# Fitting a minibinder to a rubrerythrin diiron-binding domain

How do you cover a greasy patch that is ringed by charges? The site on this target, a rubrerythrin diiron-binding domain-containing protein from Syntrophobacteraceae, is mostly helical, with leucines and valines lying among aspartates, lysines and arginines. A binder has to bury that hydrocarbon while leaving each charge with water or a partner.

Target sequence: MLFCFNAAEVFQIAIEIEENGKAFYDKAQKLIQDAGVKALFADLATQEVEHKKRFEALKAQLPQKASEATVSDPNDELYAYLRMMADQHVFVSGSAVDEQLAQIKTAADALKLAIQFEKDSVLFFLSMQDATCDDKGRDLIQLLVKEEQEHLKRLSLELRKLGR

Starting minibinder, 87 residues: SKLFDQARIFEAFLERLHDFFAKKANSSSLKKLAKQFLRFLKRNIRQLAKIAGEDDEEEFEKLVKEIKDKVKQYFDVYLFLQEDEEL

A model of the two together, with the target as the first chain:
């Protein structure tokens, strides 16, 4: 990709989204009784920790100059786009997680919210991949998009089981 | 030039592809994906035209491949989201 952006702030946003996702899965599994859904949420929380670690590793490998604004985005168009996508994410902040958790009454409520989280993450990581200049970073993000899609598939299956 | 003609043909194909996805997008997630795809295409089409003007065939072919790979990824995600939402 010929257009790239300094990834430090973008990776920090991704790290925070993964932290908030893990916090959601940990807290939500304590609110619900369905054993299958609890086990799924526990597994997904573990995978969010792994995703966070991968983004932390990529961020830590950035040169000091790469933590500054890049000349390849002279009007901040790519950053503004990524910020817009992040702001649309259901778990953009810890307070967003807590507000959503307060609305959960059933396992189906928790699954629907988890599905929205995984959809928002797929969209954000696609846009993040568009901004990444590094081949290693792009390959990791592509893998993470596929993993978030698998999460979505598992969650959708569990929701359908409850509607029977 | 050869590269400029190729860039125009490729741009026309990509615009028709986006129009198809935008017309079929019937949910918030699919609409967001289509909008994101359009922004991706616009940025890369501008860069492709620049490379064509510089007559850099090697970089032109590299960017065309990268755009094609990404278009496939957007299409796969679109179909995945559409299938999930129809459940």
């Amino acid at each position: 990709m010929l257009f790239c952006f300094n990834a430090a702030e973008v990776f920090q946003i991704a790290i925070e989204i993964e932290e908030n996702g893990k916090a959601f899965y940990d807290k939500a599994q304590k609110l619900i009784q369905d054993a299958g859904v609890k086990a799924l949420f526990a597994d997904l929380a573990t995978q969010e920790v792994e995703h966070k670690k991968r983004f932390e590793a990529l961020k830590a490998q950035l040169p000091q100059k790469a933590s500054e604004a890049t000349v390849s985005d002279p009007n901040d168009e790519l950053y503004a786009y990524l910020r817009m996508m992040a702001d649309q994410h259901v778990f953009v902040s810890g307070s967003a997680v807590d507000e959503q958790l307060a609305q959960i009454k059933t396992a189906a409520d928790a699954l629907k919210l988890a599905i929205q989280f995984e959809k928002d993450s797929v969209l954000f990581f696609l846009s993040m991949q568009d901004a990444t200049c590094d081949d290693k970073g792009r390959d990791l993000i592509q893998l993470l998009v596929k993993e978030e899609q698998e999460h979505l598939k598992r969650l959708s299956l569990e929701l359908r089981k409850l509607g029977r | 030039s050869k590269l400029f003609d190729q860039a125009r043909i490729f741009e026309a194909f990509l615009e028709r592809l986006h129009d198809f996805f935008a017309k079929k997008a019937n949910s918030s997630s699919l609409k967001k994906l289509a909008k994101q795809f359009l922004r991706f295409l616009k940025r890369n089409i501008r860069q492709l035209a620049k490379i064509a003007g510089e007559d850099d065939e090697e970089e032109f072919e590299k960017l065309v491949k990268e755009i094609k790979d990404k278009v496939k990824q957007y299409f796969d995600v679109y179909l995945f989201l559409q299938e999930d939402e129809e459940l």

The binder faces the site with helices 2 and 3. Each mutant is built on and compared with the template, meaning the best design so far. Every structure and effect on binding here is computed, not measured.

## 1. Positions 32 and 44

Changing lysine 32 to arginine and asparagine 44 to arginine, both in helix 2, is expected to enhance affinity. Arg32 still rests on target Leu123, and its guanidinium adds a salt bridge to target Asp120 and a hydrogen bond to target Gln88. Arg44 hydrogen-bonds to the backbone of target Asp130. Either could supply the gain, and both enter the template.

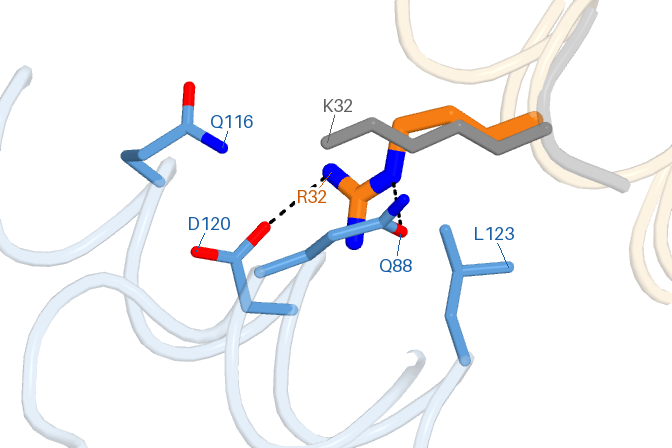
Lysine 32 (gray) to arginine (orange), with target Gln88, Asp120 and Leu123 (blue). The close-ups each come from a single predicted structure, whose polar contacts are dashed; the description keeps to bonds found in a majority of the models.

## 2. Positions 36 and 80

Glutamine 36 to glutamate with phenylalanine 80 to leucine is predicted to be very harmful. No reliable binding arrangement emerges. In the template, Phe80 lies on target Gln149, Leu152 and Lys153, while Gln36 hydrogen-bonds to the backbone of target Leu123. Glutamate cannot donate such a bond, which may be the trouble.

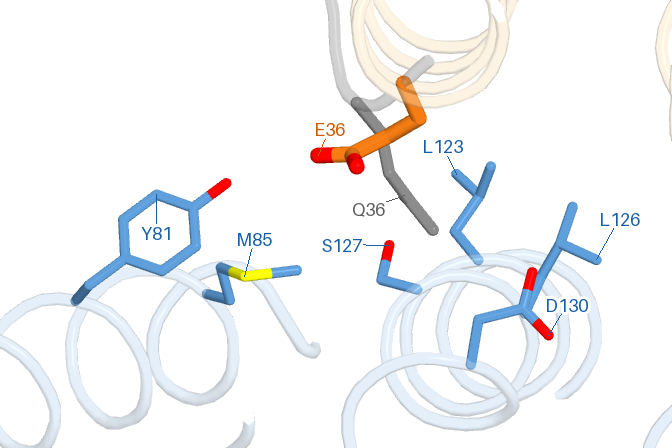
Glutamine 36 to glutamate, near target Tyr81, Leu123 and Ser127.

## 3. Positions 50 and 77

Lysine 50 to serine and valine 77 to leucine are predicted to diminish binding sharply. The complex can no longer be modelled with confidence. Binder Lys50 has no lasting contact, whereas Val77 grazes target Val122, Leu126 and Gln149, so perhaps the larger leucine does not fit.

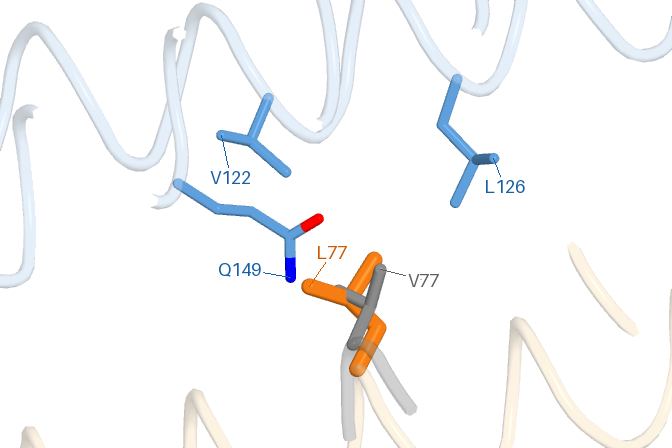
Valine 77 to leucine, with target Val122, Leu126 and Gln149.

## 4. Positions 84 and 87

Aspartate 84 to isoleucine plus leucine 87 to isoleucine is predicted to boost binding. Position 84 trades a hydrogen bond to target Ser156 for packing against target Lys153. At the binder's tail, Ile87 extends its coverage from target Arg160 to Ser156 and Leu157. Nonpolar packing seems to suit this end, and both replacements are kept.

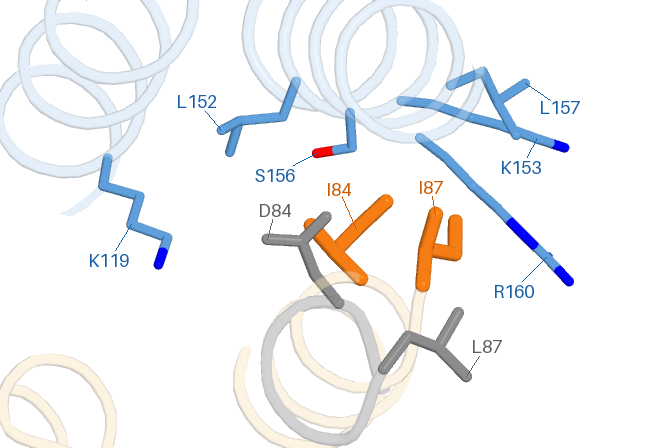
Aspartate 84 and leucine 87 to isoleucine, beside target Lys153, Ser156 and Arg160.

## 5. Positions 47 and 74

Glutamine 47 to tyrosine with tyrosine 74 to valine is predicted to be harmless but no improvement, so the template stands. Tyr47 touches target Phe3 as well as Leu2, while the short Val74 loses target Leu126. Gain and loss may cancel.

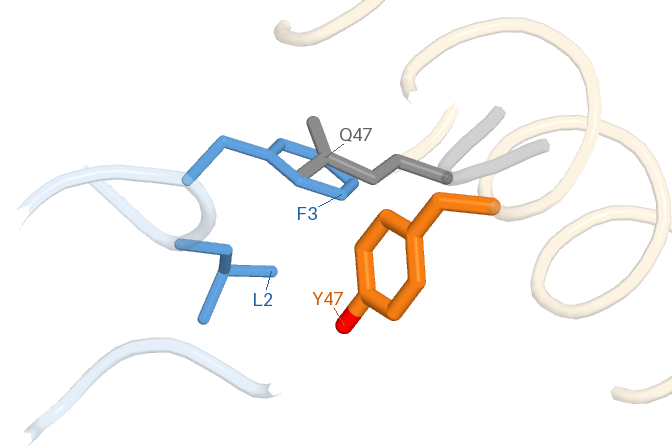
Glutamine 47 to tyrosine, with target Leu2 and Phe3.

## 6. Positions 66 and 80

In helix 3, glutamate 66 to arginine and phenylalanine 80 to leucine are predicted to be helpful. Unlike the glutamate, Arg66 reaches the target, lying against its Arg138 despite the like charge. Leu80 keeps target Gln149 and Leu152 and adds Lys153. Both are carried forward. Since leucine is acceptable here, Glu36 looks like the culprit in mutant 2.

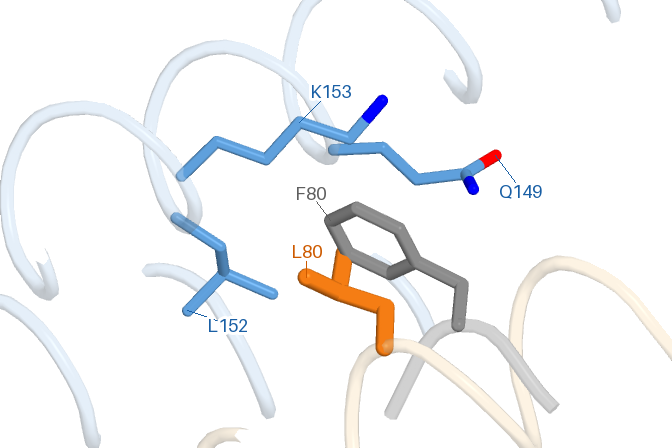
Phenylalanine 80 to leucine, against target Gln149, Leu152 and Lys153.

## 7. Positions 53 and 74

Glycine 53 to lysine with tyrosine 74 to arginine is expected to reduce affinity. Neither residue at 53 engages the target. Binder Tyr74 covers target Leu126 and hydrogen-bonds to target Asp130, and Arg74 does neither despite its complementary charge. That uncompensated loss is the likely cost.

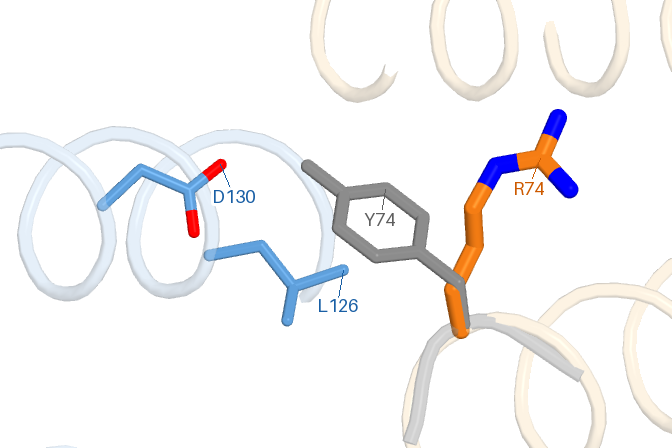
Tyrosine 74 to arginine, with target Leu126 and Asp130.

## 8. Positions 32 and 73

Arginine 32 to glutamate and glutamine 73 to arginine are expected to reduce affinity greatly. Glu32 forfeits the bonds to target Asp120 and Gln88. Arg73 swaps a hydrogen bond with target Gln129 for one with Gln149 and comes close to target Lys146. Both new charges plausibly clash with their surroundings.

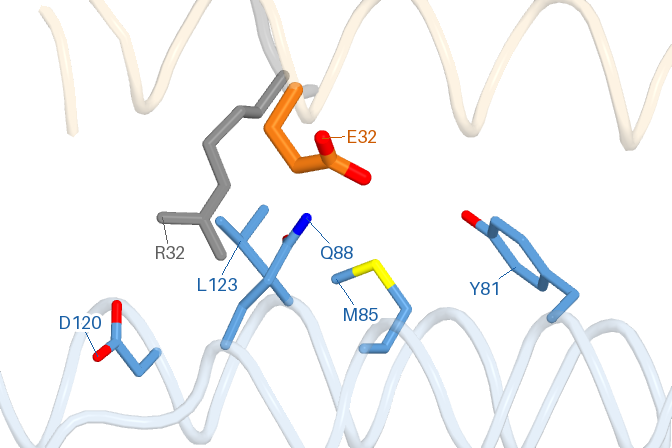
Arginine 32 to glutamate, near target Gln88, Asp120 and Leu123.

## 9. Positions 76 and 83

Aspartate 76 to asparagine with glutamate 83 to leucine is predicted to be harmful. Position 76 only brushes target Gln149 either way, but Leu83 lacks the backbone hydrogen bond linking Glu83 to target Arg160. That loss may outweigh the contacts helix 2 gains with target Phe3 and Ser127.

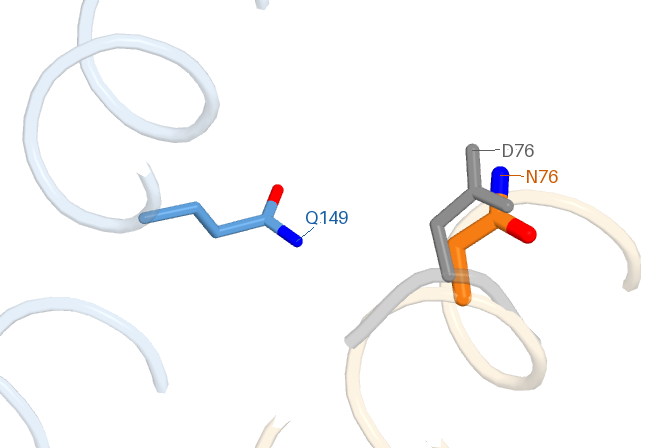
Aspartate 76 to asparagine, beside target Gln149.

## 10. Positions 33 and 36

Leucine 33 to serine plus glutamine 36 to arginine is predicted to diminish binding severely. The mutant finds no dependable placement. Both original residues sit on target Leu123, so serine probably uncovers it while arginine brings bulk and charge to a spot that suits an amide.

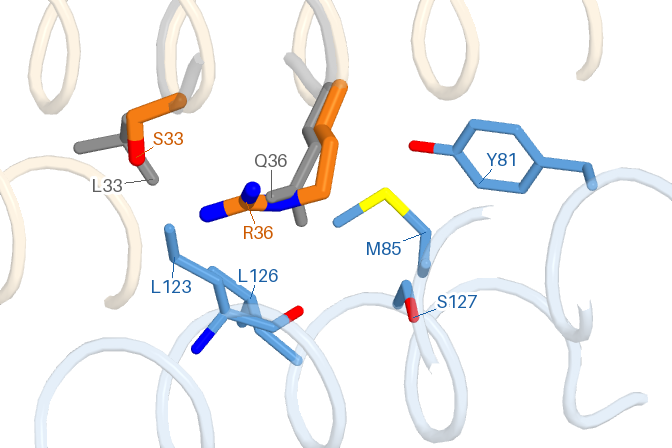
Leucine 33 to serine and glutamine 36 to arginine, overlaid on the template's pose near target Met85 and Leu123.

## 11. Positions 40 and 87

Together, phenylalanine 40 to serine and isoleucine 87 to histidine are expected to reduce affinity. Ser40 replaces ring packing on target Asp130 with a hydrogen bond. His87 keeps target Arg160 but lets go of Ser156 and Leu159. Lost packing at either position could be responsible.

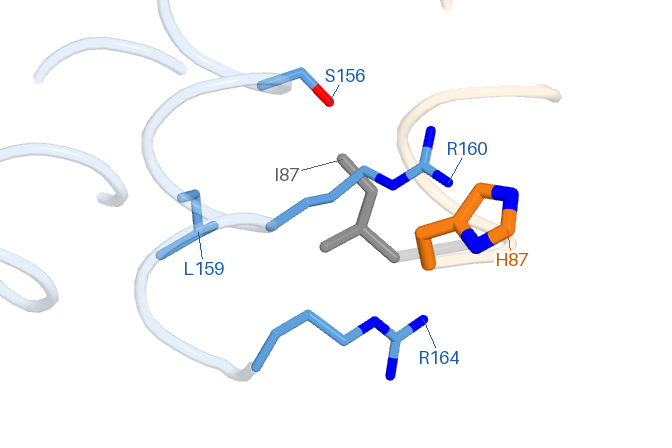
Isoleucine 87 to histidine, with target Ser156, Leu159 and Arg160.

## 12. Positions 70 and 81

Lysine 70 to glycine with leucine 81 to phenylalanine is predicted to boost binding. Gly70 gives up a hydrogen bond to target Gln129 and a salt bridge to target Asp130. Where Leu81 meets only target Lys119, however, Phe81 also reaches Val122, Leu123 and Leu152. Burying this patch probably more than repays the polar losses. Both replacements join the template.

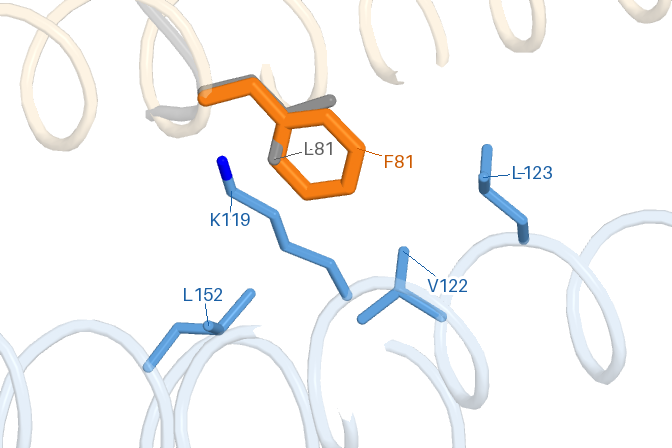
Leucine 81 to phenylalanine, among target Lys119, Val122, Leu123 and Leu152.

## 13. Positions 40 and 77

Phenylalanine 40 to tyrosine and valine 77 to lysine are predicted to be very harmful. The binder shifts, with position 40 leaving target Asp130 and position 77 leaving target Val122 and Gln149. As in mutant 3, a longer side chain at 77 may not fit, though neither mutant tests this alone.

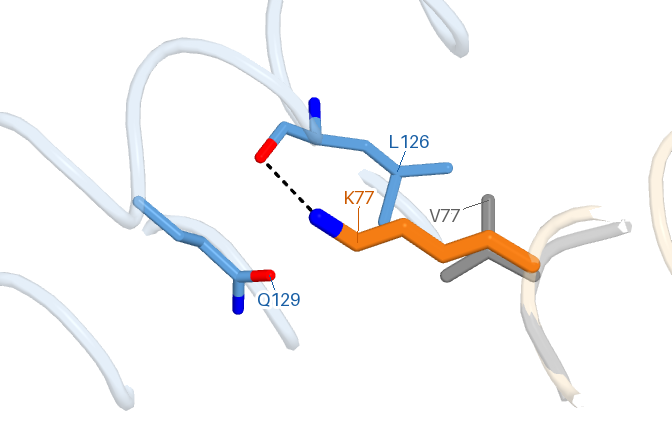
Valine 77 to lysine, with the old binder overlaid on the new pose near target Leu126 and Gln129.

## 14. Positions 64 and 76

Valine 64 to alanine with aspartate 76 to glutamate is expected to leave affinity about the same. Position 64 makes no steady contact, and either acid at 76 merely skims target Gln149. Neither replacement is kept.

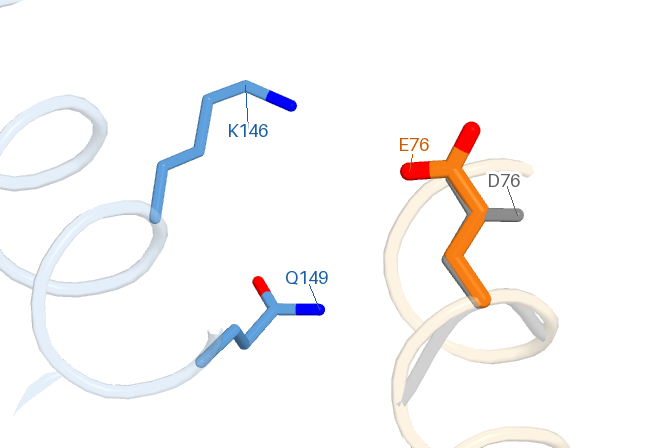
Aspartate 76 to glutamate, near target Lys146 and Gln149.

## 15. Positions 39 and 64

Arginine 39 to valine with valine 64 to alanine is predicted to be harmless, and the template stays. Val39 leans on target Tyr81 as the arginine does, suggesting that this contact needs no charge. Ala64 again stays clear of the target.

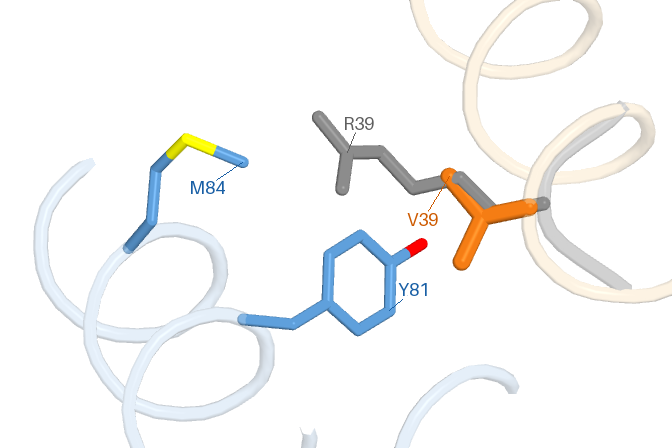
Arginine 39 to valine, with target Tyr81 and Met84.

## 16. Positions 29 and 85

Serine 29 to tyrosine and glutamate 85 to tryptophan leave predicted binding essentially unchanged and are not adopted. Where serine only grazes target Lys119, Tyr29 covers it and target Leu123 and hydrogen-bonds to target Asp120. Trp85 loses the salt bridge to that same lysine, possibly offsetting the gain.

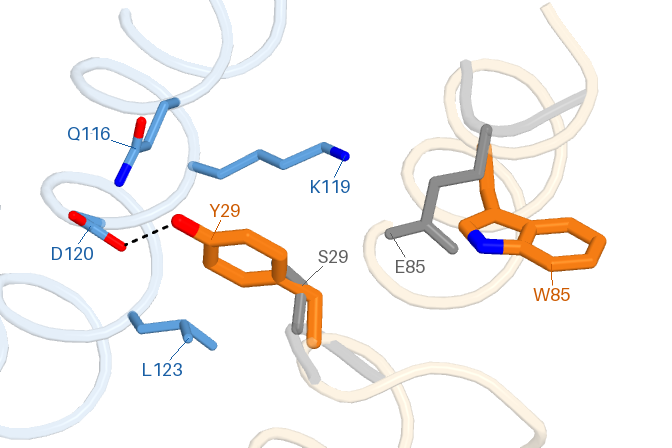
Serine 29 to tyrosine and glutamate 85 to tryptophan, around target Lys119, Asp120 and Leu123.

## 17. Positions 33 and 74

Leucine 33 to glutamine with tyrosine 74 to isoleucine is expected to reduce affinity steeply. Gln33 still touches target Leu123, but with a polar side chain, and Ile74 loses target Leu126 and Asp130. Since mutant 5 tolerates losing Tyr74, the glutamine may bear much of the cost.

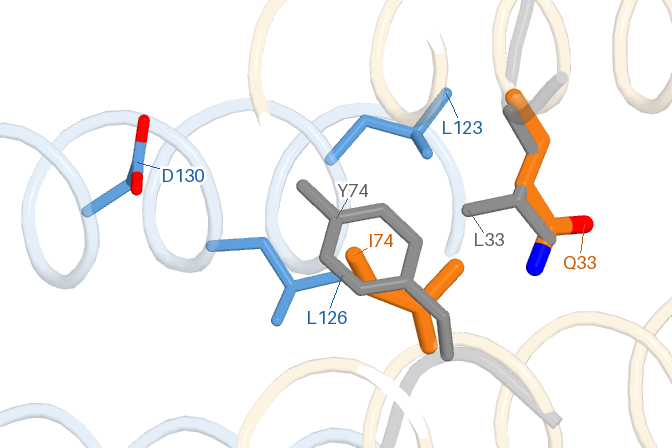
Leucine 33 to glutamine and tyrosine 74 to isoleucine, with target Leu123, Leu126 and Asp130.

## What this target wants

The best design is mutant 12, which also carries the replacements of mutants 1, 4 and 6 and is predicted to bind far better than the start.

Final sequence: SKLFDQARIFEAFLERLHDFFAKKANSSSLKRLAKQFLRFLKRRIRQLAKIAGEDDEEEFEKLVKRIKDGVKQYFDVYLLFQEIEEI

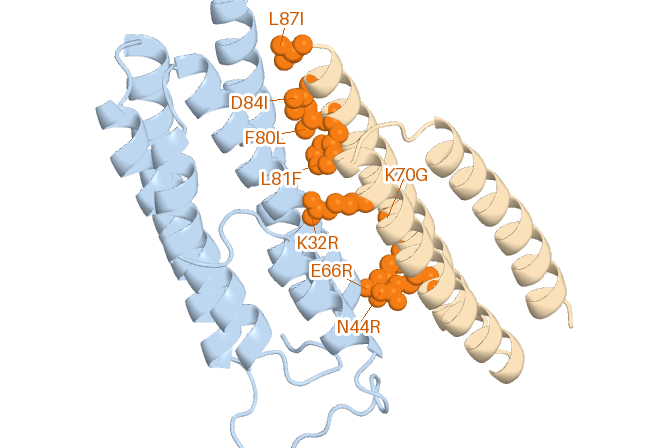
The final complex, with the target pale blue, the binder pale orange and the changed side chains as orange spheres.

Because the replacements come in pairs, preferences at single positions are inferences. Over the target's Val122, Leu123, Leu126 and Leu152, the predictions favor nonpolar cover from the binder: leucine at 33 and 80, a small valine at 77, phenylalanine at 81 and, less certainly, tyrosine at 74. Isoleucines at 84 and 87 extend that surface.

Around it, they favor Arg32 facing target Asp120, a neutral Gln36 at the backbone of target Leu123, and Arg44 and Arg66 at the backbone of target Asp130, with binder Gln73 and Glu83 retained. Binder positions 39 and 64 appear tolerant, and the salt bridge from 70 seems dispensable. The predictions argue against an acid at 32, a polar residue at 33, either charge at 36 and a side chain longer than valine at 77.